Q: The target is a TIGR04076 family protein from Candidatus Bipolaricaulota bacterium, perhaps one domain of it: MGWKKAQITVLKCMDNRRIQEEHRIGGYSGPCDAFEVGQQFVAGWDVPEGFCAFAYAAIHRDILMIQAGGSLEAVEPEHTAIGCCQDALCPVVFKIERLEENLREGDGHGKTEDHGS
The starting binder is a nanobody, numbered straight along the chain: EVQLVESGGGLVQPGGSLRLSCAASGFTFDFVFIAWFRQAPGKEREGVSGILSAVGITYYADSVKGRFTISSDNAKNTVYLQMNSLRPEDTAVYYCARNAGRRGGNLKEKHMGYWGKGTLVTVSS

Computed backbone of the complex, before any changes:
Amino acid sequence: MGWKKAQITVLKCMDNRRIQEEHRIGGYSGPCDAFEVGQQFVAGWDVPEGFCAFAYAAIHRDILMIQAGGSLEAVEPEHTAIGCCQDALCPVVFKIERLEENLREGDGHGKTEDHGS
Amino acid sequence: EVQLVESGGGLVQPGGSLRLSCAASGFTFDFVFIAWFRQAPGKEREGVSGILSAVGITYYADSVKGRFTISSDNAKNTVYLQMNSLRPEDTAVYYCARNAGRRGGNLKEKHMGYWGKGTLVTVSS
């Protein structure tokens, strides 16, 4: 019904080692070290503290859709999305779930003068 | 090569304002995370603010929220930190940094791969 907060859970930190060895300048550097499997964040209007900005940009539309009460036909249970950051060398996979806590207008910094692009 | 050059530091009274600039070169100024860190005497260097350029996602340390504003001018390859309502505890050397690749676009020093030389900000009567 109304907008709710969302929980983001790190499901997998992938290590595309061979691709890194072949194509990454500087060679193999391992999986992403910004996240650990099982780590959780709560998303309101703003990027959660400590959450990678690149990952947030990649999954932000899914976060908004889940906060608004949406579901994906191919994903269960309802009100759940599976998203991925855009770094194909060491991708991180996330589960995004709707919480019961309401998302109030003005709870974040999105209404300030920090309008990016 | 990646270069980051800070400017705009100086002496300012408590309650005053200052705008720092970070001129960047040697990389495409789209979809990179640029951050300001600061180091006060005797303290660890700490994250202050950051911006993911092309999309405008911004980060602020709790101590500066509501007082500092980060922005970018992609045409000039420059990131700005507008510092308002300055306090003596904001006194520090301010460094511009860029993350290494697409990993760790956050305010963690360990995820920064490129650093400027810093610019001194002194907030004193």
What does the site look like?

A: At its center is a greasy helical patch on the target, Ala53, Phe54, Tyr56 and Ala57. Loops surround it, bringing Val47, Phe51 and Cys52, the acidic Asp33 and Glu49, and the basic Arg24. The binder's Phe31, Phe33 and Leu52 rest against the patch, Tyr59 reaches Val47 and Phe51, and His111 bonds to Asp33. The structures and binding effects discussed here are all computed by a prediction model; none was measured in a laboratory.

Q: Round one changes phenylalanine 31 to tyrosine and asparagine 106 to threonine. Phe31 lies against the target's Phe54; Asn106 only grazes Ala34, Gly50 and Phe51. Tell me if the pair compromises binding.

A: It doesn't; binding is predicted to strengthen, and this becomes the reference. Tyr31 stays against Phe54 and adds a hydrogen bond to Gln86, while Thr106 settles against Cys52. The extra polar contact may help, though the two changes can't be separated. Arg102 loses its packing against Phe54 and Asp87.

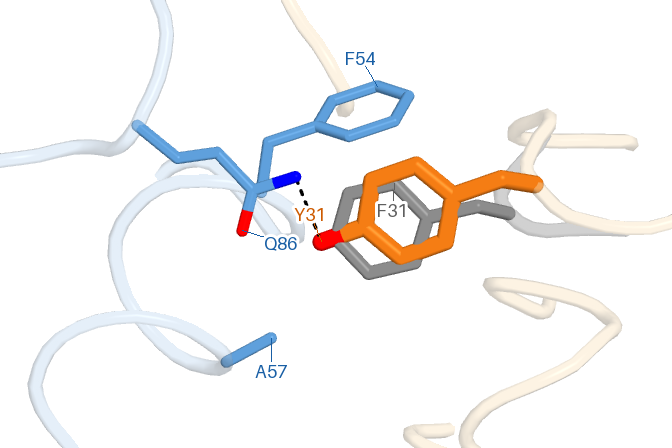
Phenylalanine 31 to tyrosine, with the old side chain in gray, the new one in orange and the target's Phe54, Ala57 and Gln86 in blue. Only one of the repeated predictions is pictured each time, with dashes for its possible hydrogen bonds; the text follows the consensus of the predictions, so the two can differ.

Q: Next, phenylalanine 33 to glutamine, glycine 104 to isoleucine and threonine 106 to methionine. Phe33 rests against Ala53 and Phe54, Gly104 skims Ala34 and Cys52, and Thr106 sits on Cys52. If this variant were made, would it lose grip on the target?

A: Yes, its predicted grip loosens drastically, so the reference stands. The model finds no placement it trusts, leaving no new contacts to read. One likely factor is polar glutamine replacing a greasy ring beside Ala53 and Phe54, but three changes came together.

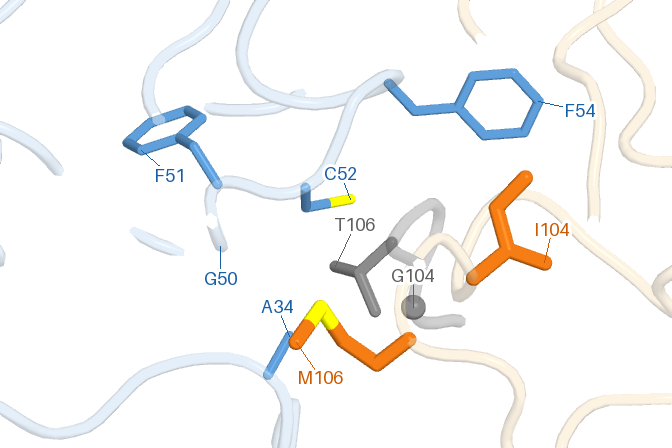
Glycine 104 to isoleucine and threonine 106 to methionine, near the target's Ala34, Gly50, Phe51, Cys52 and Phe54.

Q: Now valine 55 to asparagine and tyrosine 59 to histidine. Val55 lightly meets Ala57. Tyr59 lies against Val47, Phe51 and Ala53, and its side chain bonds to the backbone of Phe51 and Ala53. Would you keep this variant or drop it?

A: Either way; predicted binding hardly moves, and the reference is unchanged. Asn55 still lightly meets Ala57. His59 shifts to Val47 and Glu49 and bonds to the backbone of Pro48. New contacts with the target's His109, from Tyr60 and the backbone of Gly66, may offset what Tyr59 gave.

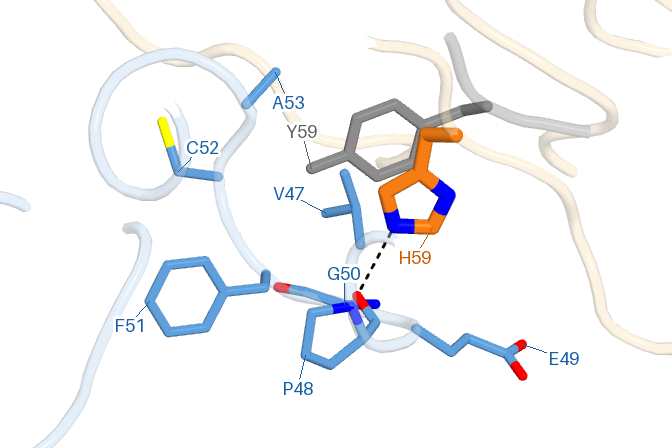
Tyrosine 59 to histidine, near the target's Val47, Pro48, Glu49, Gly50, Phe51, Cys52 and Ala53.

Q: This round takes phenylalanine 33 to tyrosine, glycine 56 to arginine and tyrosine 59 to alanine. Phe33 and Tyr59 hold the contacts already described; Gly56 has no steady one. Tell me if that compromises binding.

A: No, binding is predicted to stay about level, and the reference holds. Tyr33 keeps Ala53 and Phe54, as another aromatic ring plausibly would. Arg56 finds no steady partner, and Ala59 keeps only Val47. Elsewhere, the side chains of Arg103 and Lys110 gain bonds to the backbone of Gly30 and Asp33, which may compensate.

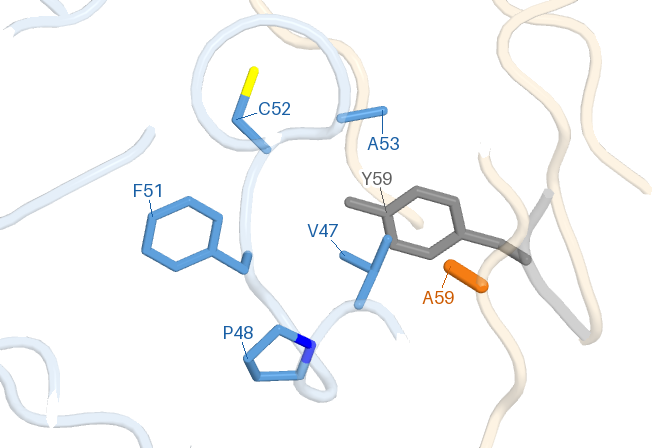
Tyrosine 59 to alanine, near the target's Val47, Pro48, Phe51, Cys52 and Ala53.

Q: Consider phenylalanine 33 to glutamine with leucine 52 to serine. Both old side chains lie against Ala53 and Phe54. If this variant were made, would it lose grip?

A: Yes, and by a wide margin in the prediction; the reference stays. Again no trustworthy placement emerges. Two greasy side chains facing a greasy patch have become polar, which probably suits it poorly, though their shares can't be divided.

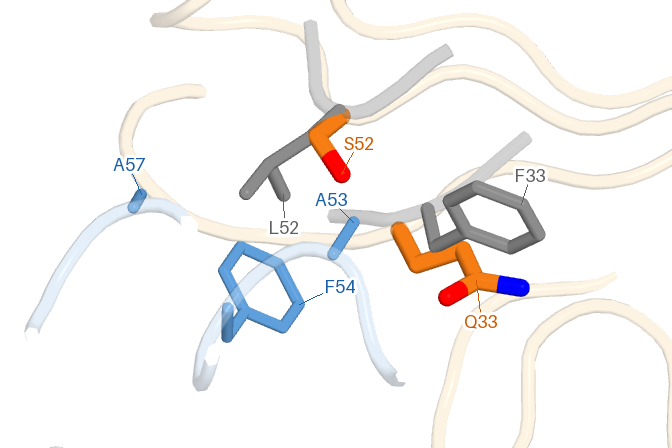
Leucine 52 to serine and phenylalanine 33 to glutamine, near the target's Ala53, Phe54 and Ala57.

Q: Next come tyrosine 31 to phenylalanine, arginine 102 to phenylalanine and threonine 106 to serine. Tyr31 has Phe54 and its bond to Gln86, Arg102 grazes Phe54, Gln86 and Asp87, and Thr106 has Cys52. Keep it or drop it?

A: Drop it; binding is predicted to suffer, and the reference remains. Phe31 rests on Phe54 and Gln86, Phe102 on Phe54 and Asp87, and Ser106 on Gly50. More ring contact doesn't rescue the design. Losing arginine's positive charge near Asp87 may matter, but the trio isn't separated.

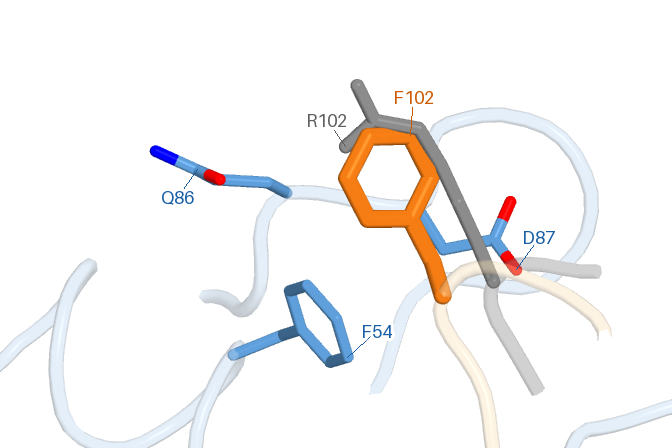
Arginine 102 to phenylalanine, near the target's Phe54, Gln86 and Asp87.

Q: Threonine 58 to isoleucine and histidine 111 to tyrosine follow. Thr58 lightly meets Val47; His111 bonds to Asp33 and rests on Ala34. Tell me if these compromise binding.

A: No, predicted binding is about the same, so the reference is kept. Ile58 still lightly meets Val47. Tyr111 keeps Ala34 but drops the bond to Asp33. Lys110 now forms a salt bridge with that aspartate, a plausible substitute, and Thr106 reaches Gly50.

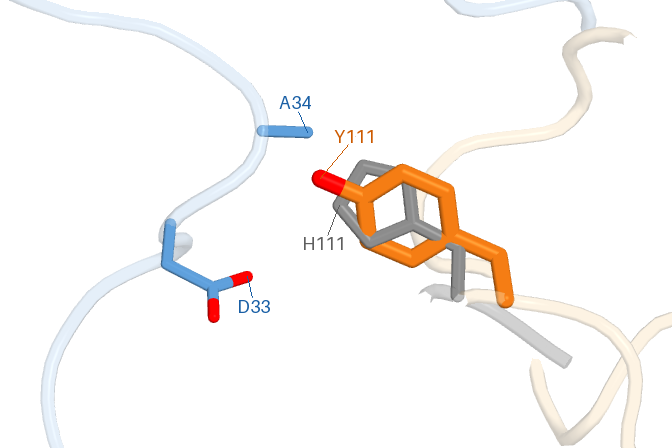
Histidine 111 to tyrosine, near the target's Asp33 and Ala34.

Q: What about glycine 105 to tryptophan and histidine 111 to phenylalanine? Gly105 shares a backbone-to-backbone hydrogen bond with Ala53, and His111 is as before. If made, would this variant lose grip?

A: Yes, its grip is expected to loosen, and the reference stays. The model can't place either new side chain reliably. A bulky tryptophan where glycine sits close to the target is a likely problem, though the change at 111 came with it.

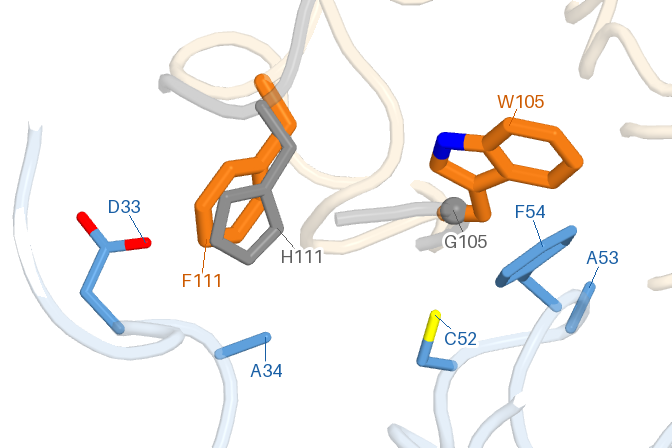
Glycine 105 to tryptophan and histidine 111 to phenylalanine, near the target's Asp33, Ala34, Cys52, Ala53 and Phe54.

Q: Now phenylalanine 33 to aspartate and glycine 56 to leucine. Phe33 covers Ala53 and Phe54; Gly56 has no steady contact. Keep or drop?

A: Drop it; predicted binding collapses, and the reference is unchanged. No dependable placement appears. A negative charge facing Ala53 and Phe54 is the likelier culprit, yet leucine 56 can't be cleared.

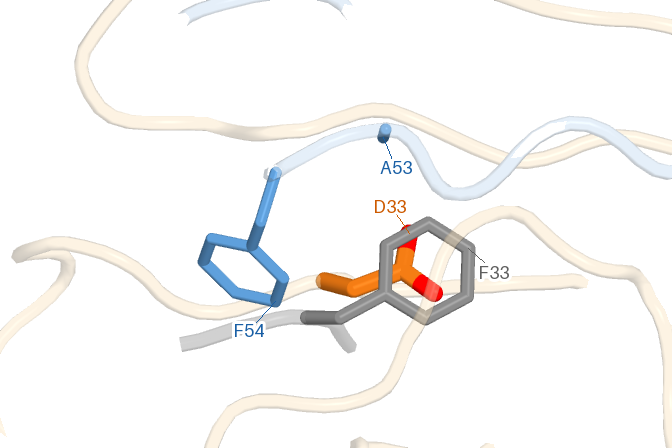
Phenylalanine 33 to aspartate, near the target's Ala53 and Phe54.

Q: This round has tyrosine 31 to phenylalanine, arginine 102 to glycine and threonine 106 to asparagine. The old contacts are those of the reference: Phe54 and Gln86 for Tyr31, light touches for Arg102, Cys52 for Thr106. Does this compromise binding?

A: Yes, binding is predicted to weaken, and the reference stands. Phe31 rests on Phe54 and Ala57 without the Gln86 bond, Gly102 only grazes Asp87 and Cys90, and Asn106 brushes Ala34 and Gly50. Glycine removes arginine's long charged side chain, a plausible part of the loss.

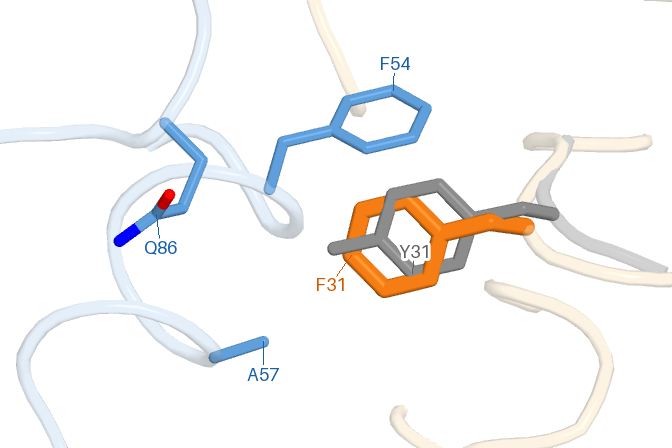
Tyrosine 31 to phenylalanine, near the target's Phe54, Ala57 and Gln86.

Q: Next, glycine 56 to lysine and isoleucine 57 to tyrosine. Gly56 has no steady contact, while Ile57 rests on Tyr56 and Ala57. If this variant were made, would its grip loosen?

A: No, its predicted grip stays about the same, and so does the reference. Lys56 finds nothing steady. Tyr57 keeps Tyr56 and Ala57 and adds packing and a hydrogen bond with His60. Those contacts don't explain why the gain fails to show.

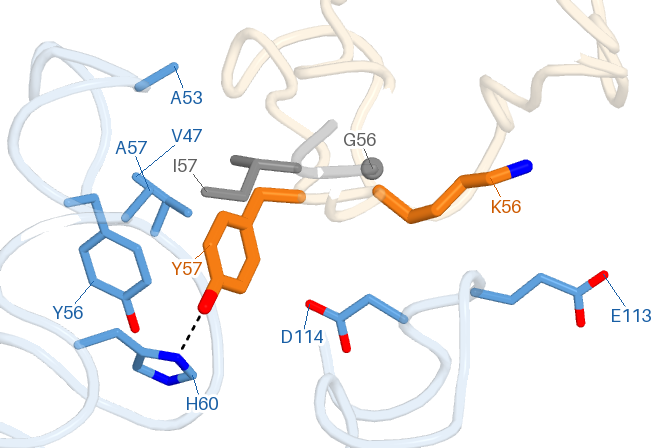
Isoleucine 57 to tyrosine and glycine 56 to lysine, near the target's Val47, Ala53, Tyr56, Ala57, His60, Glu113 and Asp114.

Q: Phenylalanine 33 to leucine, threonine 58 to leucine and arginine 103 to serine come together. Phe33 has Ala53 and Phe54, Thr58 lightly meets Val47, and Arg103 bonds to Ser29 but sits near the like-charged Arg24. Keep or drop?

A: Keep it; binding is predicted to improve, and this is the new reference. Leu33 stays on Ala53, Leu58 still lightly meets Val47, and Ser103 just grazes Asp33. Tyr59 leaves Ala53 for Glu49 and the backbone of Pro48 and Gly50. Removing the repulsion between arginines may help, but no single change earns the credit.

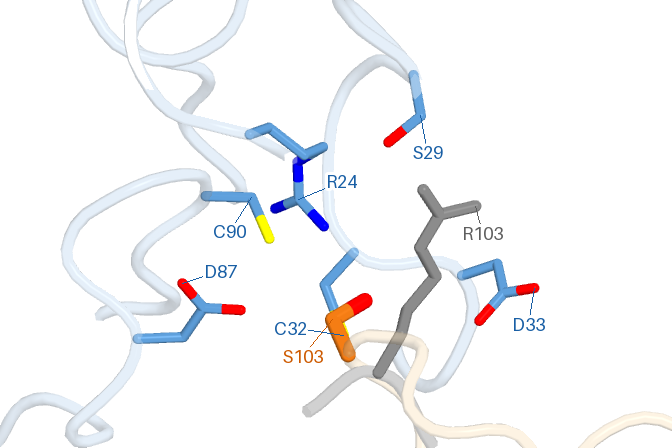
Arginine 103 to serine, near the target's Arg24, Ser29, Cys32, Asp33, Asp87 and Cys90.

Q: From that reference, alanine 54 goes to isoleucine, asparagine 99 to serine and threonine 106 to tyrosine. Ala54 has no steady contact, Asn99 rests on Phe54, and Thr106 on Cys52. Tell me if binding is compromised.

A: Yes, severely, by the prediction; the reference stays. The model gives no placement worth reading. Tyrosine may be too large for threonine's place by Cys52, but the other two changes could contribute.

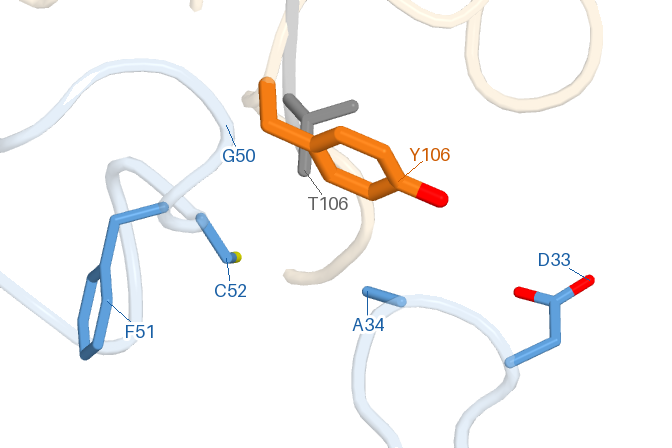
Threonine 106 to tyrosine, near the target's Asp33, Ala34, Gly50, Phe51 and Cys52.

Q: Now tyrosine 31 to phenylalanine, restoring the starting residue, and tyrosine 59 to valine. Tyr31 has Phe54 and Gln86. Tyr59 rests on Val47 and Glu49, with side-chain bonds to the backbone of Pro48, Gly50 and Phe51. Would this variant lose grip?

A: No, its grip is predicted to tighten, and it becomes the reference. Phe31 lightly meets Phe54, Val59 rests on Val47, and Asp62 moves against Glu49. So several hydrogen bonds vanish without a predicted penalty. A compact greasy side chain may suit Val47, though the contact list alone doesn't explain the gain.

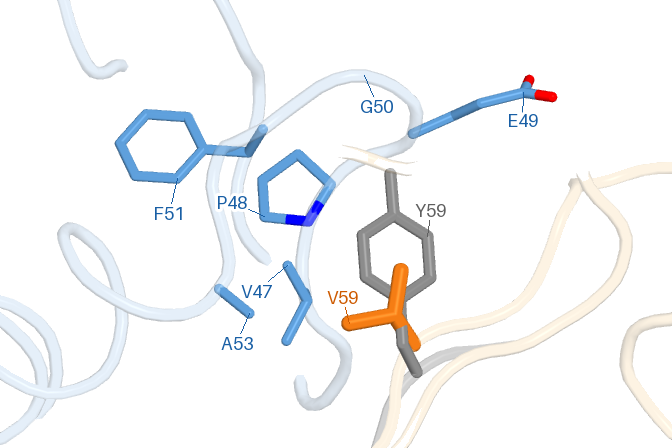
Tyrosine 59 to valine, near the target's Val47, Pro48, Glu49, Gly50, Phe51 and Ala53.

Q: Next are leucine 58 to threonine, arginine 102 to phenylalanine and lysine 110 to glutamate. Leu58 lightly meets Val47, His109 and Gly110, Arg102's backbone bonds to Arg24, and Lys110 grazes Asp33. Keep or drop?

A: Drop it; binding is expected to weaken, and the reference holds. Thr58 retains only Val47, and neither Phe102 nor Glu110 has a steady contact, though the backbone of Phe68 gains a bond to His109. Putting a negative charge near Asp33 is a plausible cost, not an isolated one.

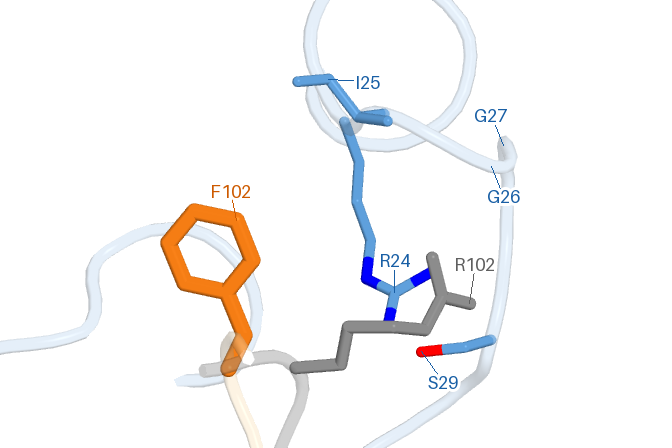
Arginine 102 to phenylalanine, near the target's Arg24, Ile25, Gly26, Gly27 and Ser29.

Q: Alanine 54 to serine and valine 59 to leucine are next. Ala54 has no steady contact; Val59 rests on Val47. Does this compromise binding?

A: It doesn't; binding is predicted to strengthen, giving a new reference. Ser54 still has no steady contact. Leu59 covers both Val47 and Ala53, and Ile57 also reaches Ala53. The larger greasy side chain probably helps, with serine's part unresolved.

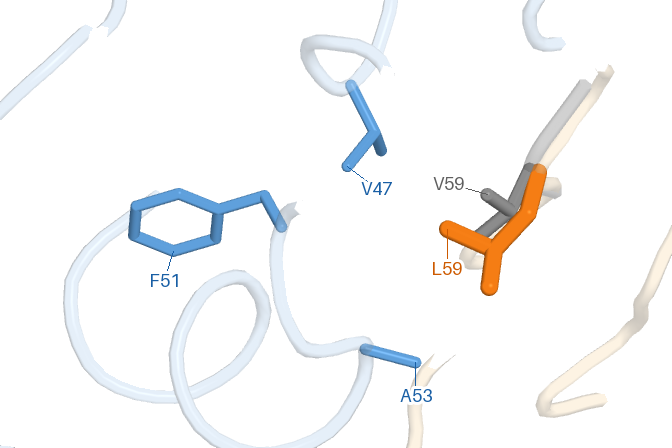
Valine 59 to leucine, near the target's Val47, Phe51 and Ala53.

Q: Take serine 103 to histidine and glycine 105 to aspartate. Ser103 grazes Cys32, and Gly105 keeps its backbone bond with Ala53. If made, would this variant lose grip?

A: Yes, its predicted grip loosens, so the reference stays. His103 rests on Asp33, and Asp105 keeps the backbone bond while lying against Ala53. But the binder shifts: Asn99 loses Phe54, while Val55 gains Ala57. A charged side chain in glycine's place beside Ala53 is a plausible cause, not a proven one.

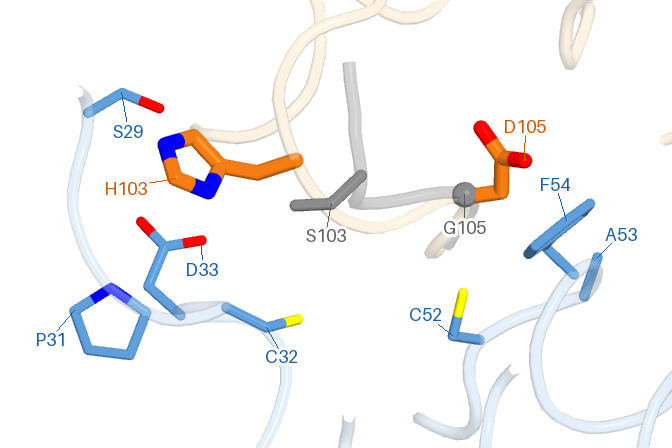
Serine 103 to histidine and glycine 105 to aspartate, near the target's Ser29, Pro31, Cys32, Asp33, Cys52, Ala53 and Phe54.

Q: And phenylalanine 31 to leucine with leucine 52 to glycine? Phe31 rests on Phe54, Leu52 on Ala53 and Phe54. Keep or drop?

A: Drop it; binding is predicted to suffer, and the reference is unchanged. Leu31 still meets Phe54, but Gly52 has no steady contact, and Val55's new touch on Ala57 doesn't make up for it. Losing the greasy side chain at 52 is the likelier reason, though 31 changed too.

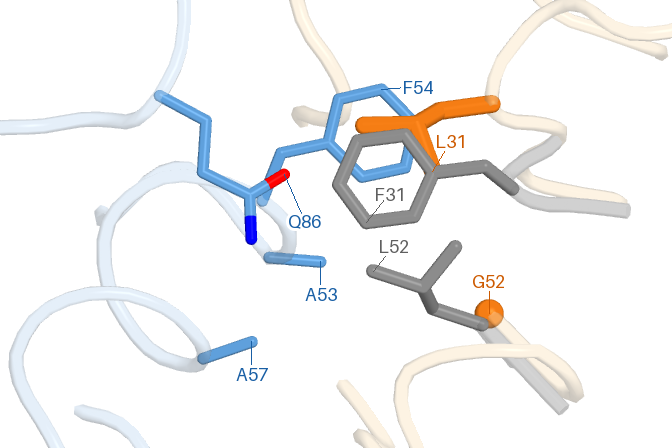
Phenylalanine 31 to leucine and leucine 52 to glycine, near the target's Ala53, Phe54, Ala57 and Gln86.

Q: Which design stands at the end, and what does this target want from a binder?

A: The best is the reference from the serine 54 and leucine 59 round, predicted to bind far better than the start: EVQLVESGGGLVQPGGSLRLSCAASGFTFDFVLIAWFRQAPGKEREGVSGILSSVGILLYADSVKGRFTISSDNAKNTVYLQMNSLRPEDTAVYYCARNAGRSGGTLKEKHMGYWGKGTLVTVSS

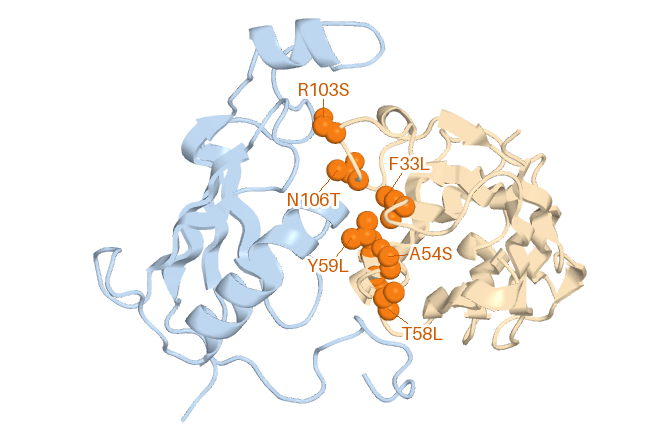
The whole final complex, target pale blue and binder pale orange, with side chains that differ from the start as orange spheres.

A: The predictions favor greasy side chains over the Ala53 and Phe54 patch. Leucine at 52 fits; serine and glycine there both came with losses. Position 33 tolerates phenylalanine, tyrosine or leucine, whereas every variant with glutamine or aspartate fell sharply. Position 31 is less settled: phenylalanine and tyrosine both appear in improved designs, and leucine was tried only alongside the loss of Leu52.

At 59, hydrogen bonding looks dispensable. Histidine and alanine held level, while valine and then leucine came with gains, so a greasy side chain against Val47 and Ala53 seems best. Isoleucine 57 serves well over Tyr56 and Ala57, with tyrosine an apparent equal.

In the third loop, keep glycine at 105, where tryptophan and aspartate both accompanied losses, and arginine at 102, where phenylalanine and glycine did too. Threonine at 106 looks safest: methionine, serine, asparagine and tyrosine all sat in weaker designs, never alone. Near Asp33, favor lysine at 110 and histidine at 111, though tyrosine at 111 also held level. Avoid adding negative charge there, and be wary of arginine at 103, close to Arg24. Most changes came in groups, so these remain leanings to test, not rules.